Target, acyl carrier protein from Paenibacillus: MDQTIYSKVKKLLQDVLDLPEAQIMPDTYLYRDLNLESAETLELTFMLEQEFGIKIDSQEFWNLPNVIANRGMFSDGRLSPDAVSSVRQYFTVSDEDLSALASPYDLFNYLTVENMVDFVSAKLEKSENRV

Starting binder: SREEELKELLEQMKEVFRELDEAFKRFKKALDKGGTSKEVKIEFKKMYYNYINELFDEFKEERYEILRRQ

This is the structural model for those sequences.
């Protein structure tokens, strides 16, 4: 995890949520622990784009559970193999977590601060590697 | 100013989404109380998040237009 990106992300989360610094750790869950809702998610998206000079598509990162649902990648209580690969790339999930899903939207509960930092880091690395 | 326009847009978006979040919670609670099937609950969330994403994209486009102005 990139510590400079983490420090900036932590500051942005504190600003959006009016939280003390001590409550945010790399393993803190964004929705389950910090109670993000759509308004905060939207504000945070714009702050990330502005802070890091990146663009975050509506189909990326935040919206993966809904993409899985719309593409029929969750059926009979199981994610398709392609969905599992995508989920492991972006979320903090165990095999037990994946087997216990009642809905693709349960995946929101497994998104951590570190996952967001890694997403931002990956977006920045792609910009650097295009030349 | 451009900065003031962006702030006003953000506050409008936040108000709209807070109202939608409240409506979503009310409908979700009603569906849970009624013993609604898991499949119907998933379809409800698909409709909701598809609508949220459409609004999100509209607000992103408005924000982008403001940023492009002189």

All structures and binding outcomes here came from computation, and none was measured.

## Candidate 1: I42F

Bearing I42F, the binder was predicted to bind about as strongly as before. I42, on the binder's second helix, had packed against target F74, S103 and P104. The phenylalanine exchanged F74 for target A69 and Y105, while binder K46 and Y49 each lost a packing contact. These gains and losses may have cancelled, and the starting design remained the running best.

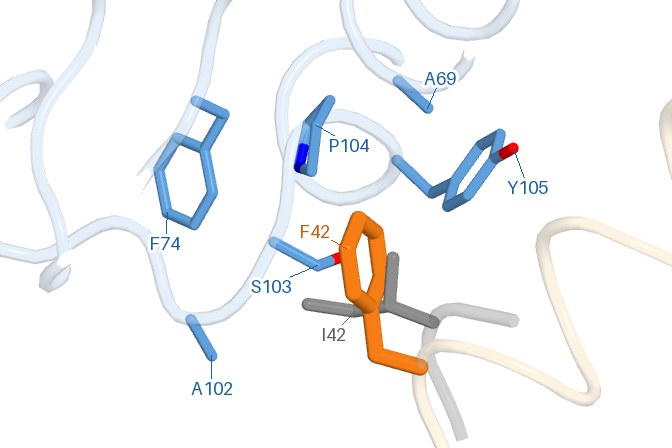
I42F beside target A69, F74 and A102 through Y105, with the old side chain gray, the new one orange and target residues blue. In every panel, a dashed line is a polar contact in that particular model; the description keeps to bonds found in a majority of the models.

## Candidate 2: Y48W

Following Y48W, the complex showed essentially unchanged predicted binding. The tyrosine, on the second helix, only grazed target S38, and the tryptophan found no stable partner. The larger ring apparently had little to work with, and it was not kept.

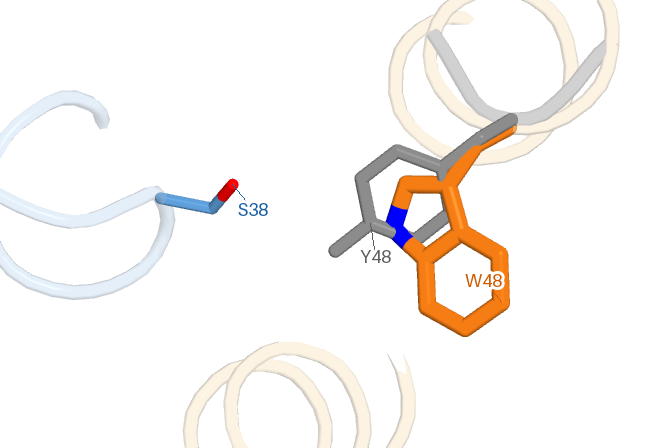
Y48W with target S38.

## Candidate 3: F17G+D21H+K46R

For predicted binding, F17G+D21H+K46R was harmful, and the set was dropped. On the first helix, F17 had packed against target S38, A39 and L42, whereas glycine only brushed A39. Histidine at 21 lost the aspartate's hydrogen bonds to target S38. On the second helix, R46 added a hydrogen bond to target N70. Binder K25 also lost its salt bridge to target E37. The first-helix losses were a plausible cause, especially as glycine tends to destabilize helices, but this candidate could not separate the mutations.

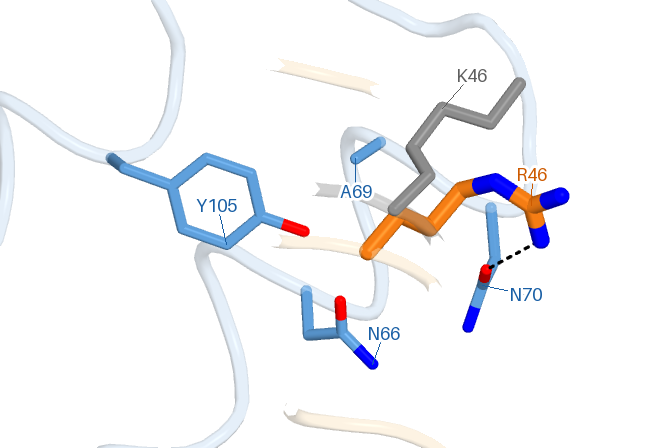
K46R with target N66, A69, N70 and Y105.

## Candidate 4: Y64R

Y64R in the binder was expected to leave affinity intact. The tyrosine, late in the second helix, made only glancing contact with target K55. Arginine put a positive charge near that lysine, but any repulsion seemed mild, perhaps because both side chains are flexible. The running best stayed the same.

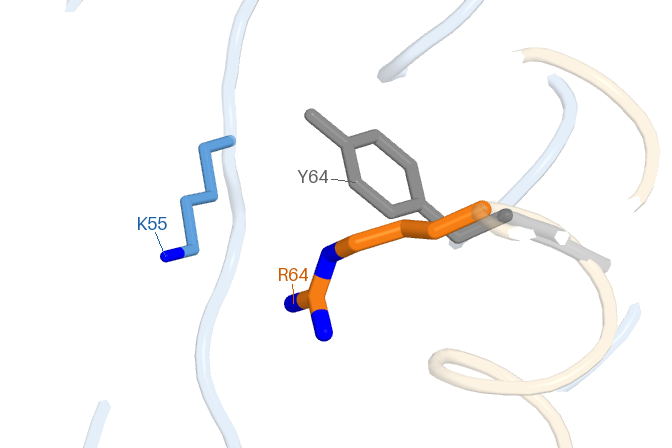
Y64R with target K55.

## Candidate 5: R63Y

With R63Y, the binder's modelled binding strength was about the same. R63, on the second helix, had packed on target F46 and formed a salt bridge with target E49. Tyrosine kept the packing and hydrogen-bonded to target Q50 instead. This looked like an even trade of polar contacts, and it was not adopted.

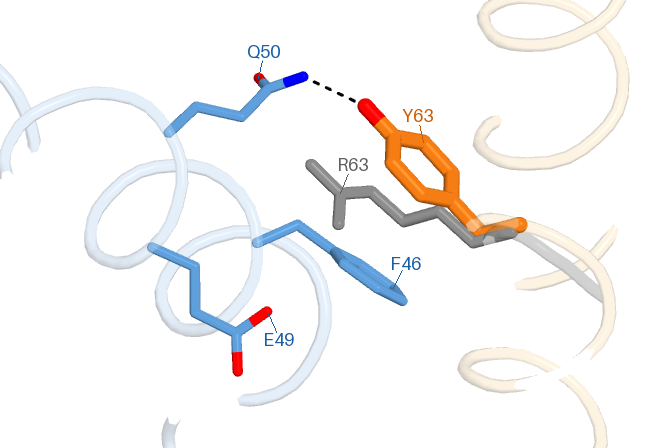
R63Y with target F46, E49 and Q50.

## Candidate 6: K46M

After K46M, computed binding showed little change. Methionine preserved the lysine's packing on target A69 and N70 and the backbone hydrogen bond to target Y105. Packing on Y105 disappeared, as did binder R63's salt bridge. The lysine's charge therefore seemed dispensable, though the running best retained it.

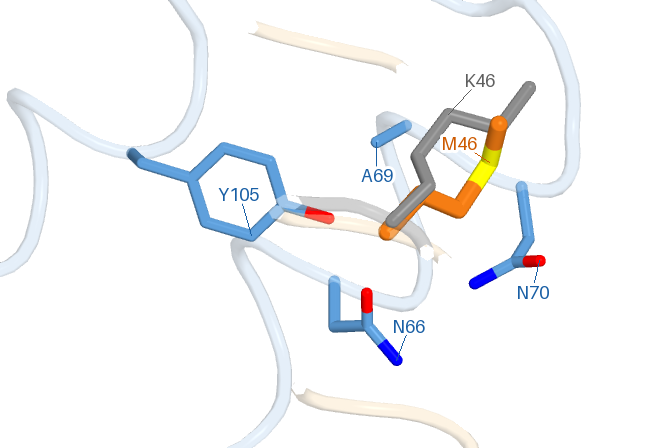
K46M with target N66, A69, N70 and Y105.

## Candidate 7: Y48R

Y48R was detrimental to predicted binding and was discarded. Like the tyrosine, arginine only skimmed target S38, and the one contact lost was between binder I42 and target P104. The contacts did little to explain the decline. Since tryptophan had been tolerated, an aromatic residue here may have supported the binder's own fold.

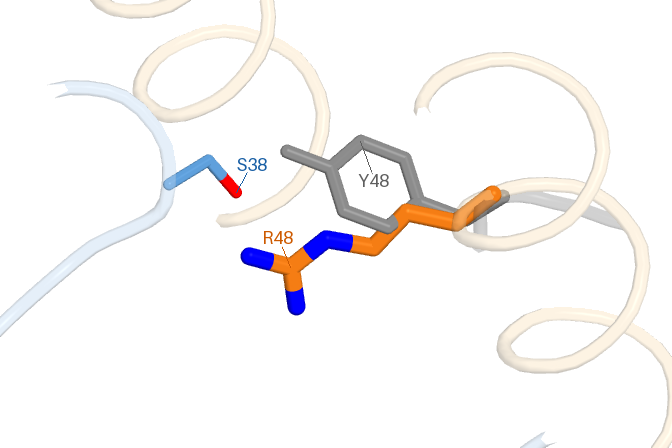
Y48R with target S38.

## Candidate 8: Y64D

Y64D was expected to make little difference to affinity. Although opposite in charge to target K55, the short aspartate formed no lasting contact with the target. With either charge tolerated, position 64 appeared to contribute little in the starting design, which remained the running best.

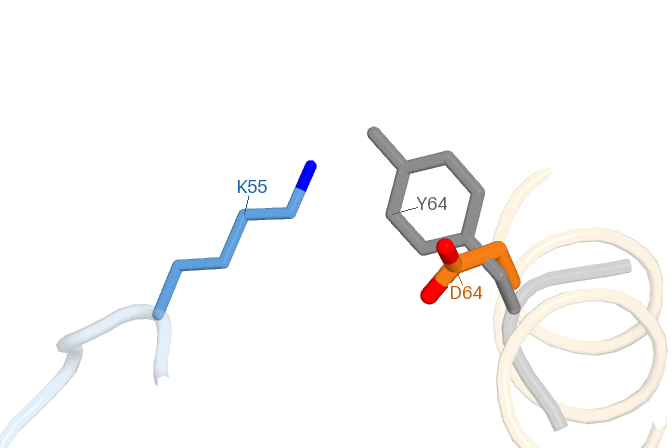
Y64D with target K55.

## Candidate 9: D21E

Carrying D21E, the binder was predicted to bind with similar strength. D21 had hydrogen-bonded to both the side chain and the backbone of target S38, despite lying near the negative charge of target E37. The longer glutamate lost the backbone bond but kept the other, which may have been enough. It was not carried forward.

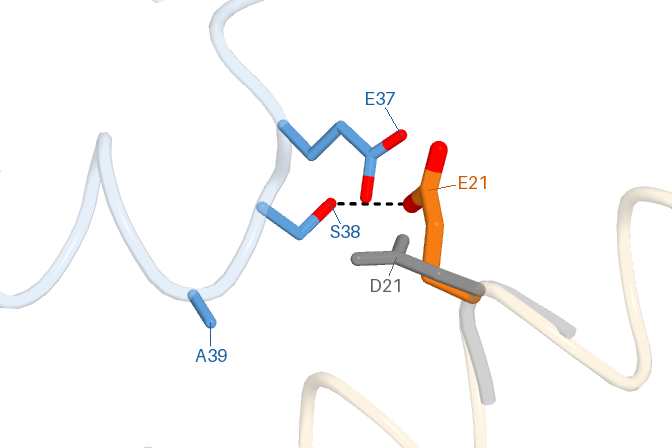
D21E with target E37, S38 and A39.

## Candidate 10: K46R

Following K46R alone, predicted binding was about level with the running best, which stayed in place. Arginine kept the packing on target A69 and N70 and gained a hydrogen bond to N70, but stopped packing on target Y105. This suggested that candidate 3's decline had come from F17G, D21H or both.

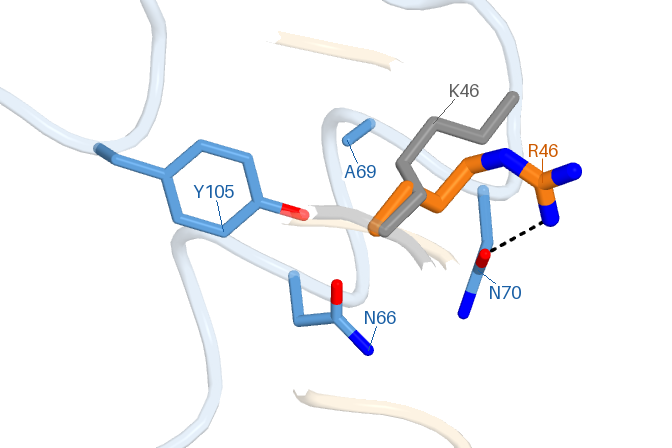
K46R with target N66, A69, N70 and Y105.

## Candidate 11: F17L

For predicted binding, F17L was beneficial, and this candidate became the running best. Leucine packed on the same target residues as phenylalanine: S38, A39 and L42. Meanwhile, binder F56 left target T45 and settled against target S38 and T41. The smaller hydrophobic side chain may have let both helices fit this patch more closely.

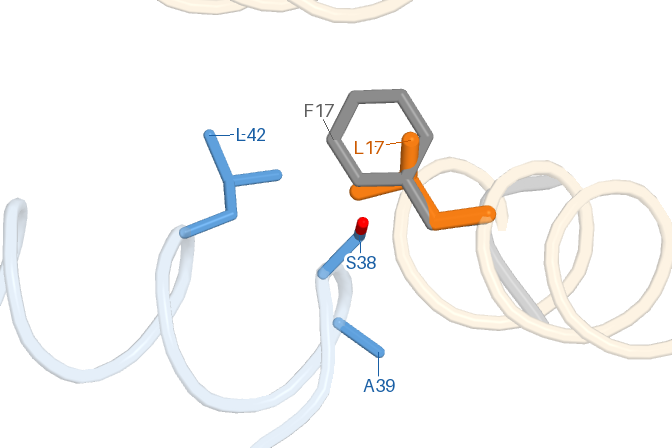
F17L with target S38, A39 and L42.

## Candidate 12: K45E+F56K+R63Y

K45E+F56K+R63Y in the binder was expected to raise affinity, and all three second-helix mutations entered the running best. E45 kept the lysine's packing on target Y105 and added a hydrogen bond to target S103. K56 still packed on target L42, but hydrogen-bonded to target T41 where phenylalanine had only packed. Lysine can do both because its long nonpolar stem ends in a polar group. Y63 stayed on target F46, which binder Y64 now also reached.

R63Y had been neutral in the starting design, hinting that the other mutations mattered more, but neither was tested alone.

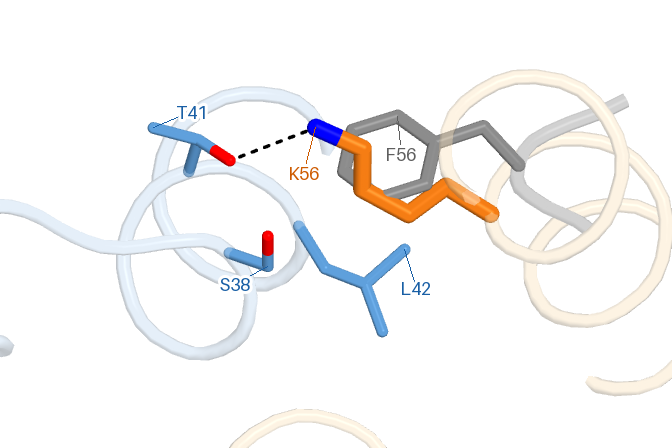
F56K with target S38, T41 and L42.

## Candidate 13: Y49W

Bearing Y49W, the binder was predicted to bind the target more strongly, making it the new running best. The tyrosine, midway along the second helix, had packed against target Y105 and F108. Tryptophan kept both and regained the contact with target N66 lost in candidate 12. Binder K56 also picked up target S38, while binder E45 lost its hydrogen bond to target S103. The broader ring probably covered this aromatic patch more fully.

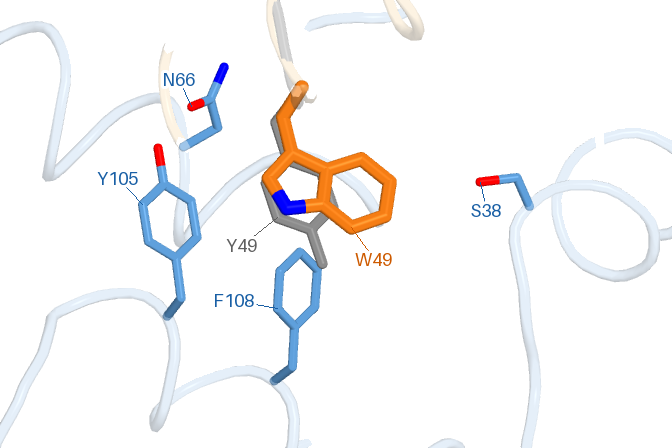
Y49W with target S38, N66, Y105 and F108.

## Candidate 14: R18M+D21V+N50Q

Following R18M+D21V+N50Q, the complex showed severely impaired predicted binding, and the mutations were dropped. M18, on the first helix, packed on target A39, which arginine had only grazed. However, valine at 21 could not replace the aspartate's hydrogen bonds to target S38. On the second helix, N50 had hydrogen-bonded to target N66 and N70, whereas the longer glutamine held no consistent contact. Losing two polar anchors probably outweighed the added packing, though their shares were unknown.

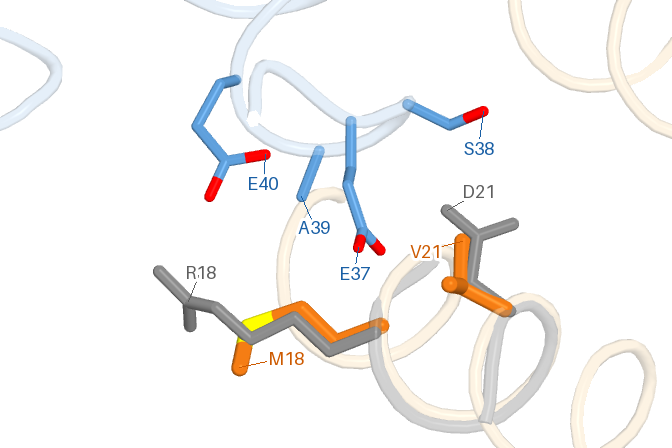
D21V and R18M with target E37, S38, A39 and E40.

## Candidate 15: L17V+N53K+K60Y

L17V+N53K+K60Y was very harmful to modelled binding and was not kept. The shorter V17 no longer reached target L42. On the second helix, K53 gave up the asparagine's packing on target N63. K60 had packed on target F46, formed a salt bridge with target E49 and hydrogen-bonded to the backbone of target I56. Tyrosine replaced these with hydrogen bonds to target E49 and the backbone of target F46. Binder D21 also lost its bonds to target S38. New polar contacts elsewhere apparently could not compensate, and no single mutation could be blamed.

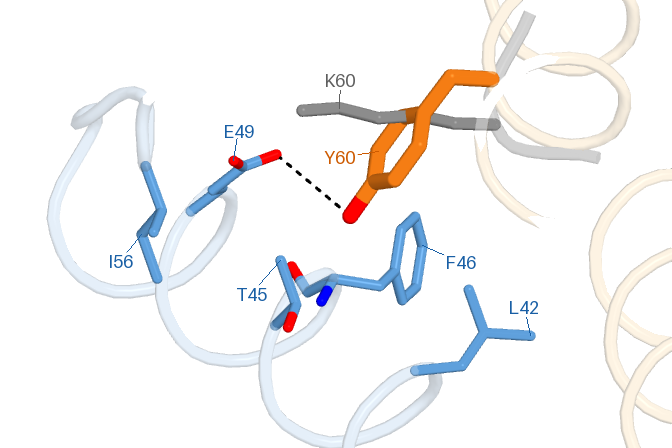
K60Y with target L42, T45, F46, E49 and I56.

## Candidate 16: E45Q+I52L+Y63V

E45Q+I52L+Y63V was expected to lower affinity sharply, so the running best stood. The mutated second-helix positions showed little damage: Q45 gained a hydrogen bond to target S103, L52 packed on target S38, and V63 still touched target F46. However, binder L10 and K60 both lost their packing on target F46, and binder K56 left target S38. Poorer coverage of F46 may have contributed, but the contacts did not clearly account for so large a fall.

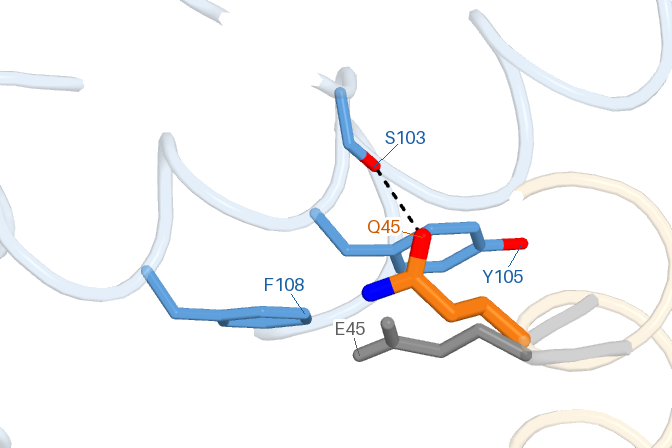
E45Q with target S103, Y105 and F108.

## Candidate 17: D21E+I42V+E45R

With D21E+I42V+E45R, the binder was predicted to bind far less strongly, and the set was discarded. E21 again lost the bond to the backbone of target S38. Valine at 42 gave up the isoleucine's packing on target S103 and P104, while R45 stayed against target Y105 with its charge reversed. D21E had been tolerated in the starting design, so I42V or E45R seemed the likelier cause, although the background had since changed.

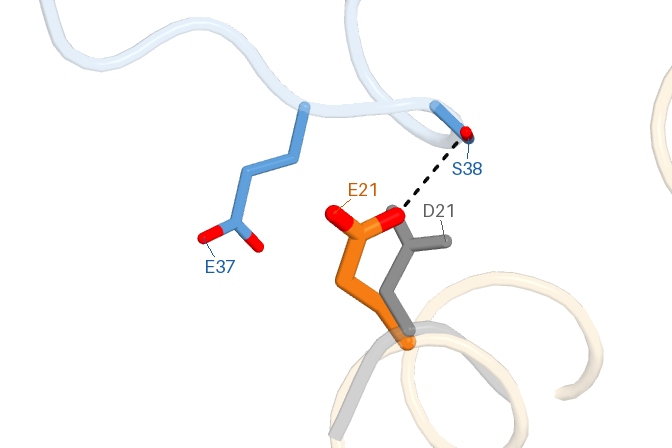
D21E with target E37 and S38.

## Candidate 18: D21W

After D21W, predicted binding was much weaker, and the mutation was not kept. Tryptophan removed the like-charge pairing with target E37, packing on it and hydrogen-bonding to it instead. Yet both hydrogen bonds to target S38 vanished, along with binder K25's salt bridge to target E37. This single mutation suggested that those interactions were worth more than relief from the repulsion, and that a bulky ring fitted poorly here.

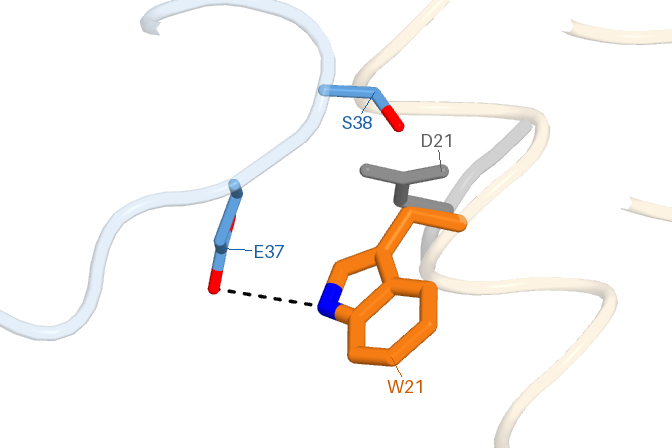
D21W with target E37 and S38.

## Final design

The best design overall was candidate 13, carrying F17L+K45E+Y49W+F56K+R63Y. Its predicted binding was far better than the starting binder's, and its interface was modelled with confidence.

Final binder: SREEELKELLEQMKEVLRELDEAFKRFKKALDKGGTSKEVKIEFEKMYWNYINELKDEFKEEYYEILRRQ

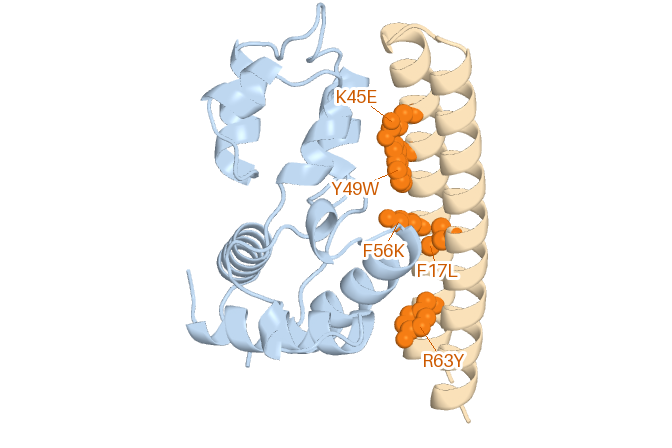
The final complex, with the target pale blue, the binder pale orange and the side chains that differ from the start as orange spheres.

## What the predictions favored

The clearest gains came from hydrophobic fit. The predictions favored leucine at binder 17 against target S38, A39 and L42, and tryptophan at binder 49 against target N66, Y105 and F108. They also favored a hydrogen-bonding acid at binder 21 facing target S38. Every candidate that lost those bonds entirely fared worse.

Other preferences rested on grouped mutations and were less certain. These were binder I42 against target S103 and P104, binder E45 on target Y105, binder N50 bonding to target N66 and N70, binder K56 at target T41 and L42, and binder K60 and Y63 around target F46, with K60 also pairing with target E49. Binder L10 and K14, never varied, engaged target E43. Binder positions 46 and 64 tolerated the replacements tried in the starting design.

The predictions argued against tryptophan at binder 21 and arginine at binder 48. More tentatively, they disfavored shrinking binder 17 below leucine or 42 below isoleucine, and replacing binder N50 or K60, even when new contacts appeared elsewhere.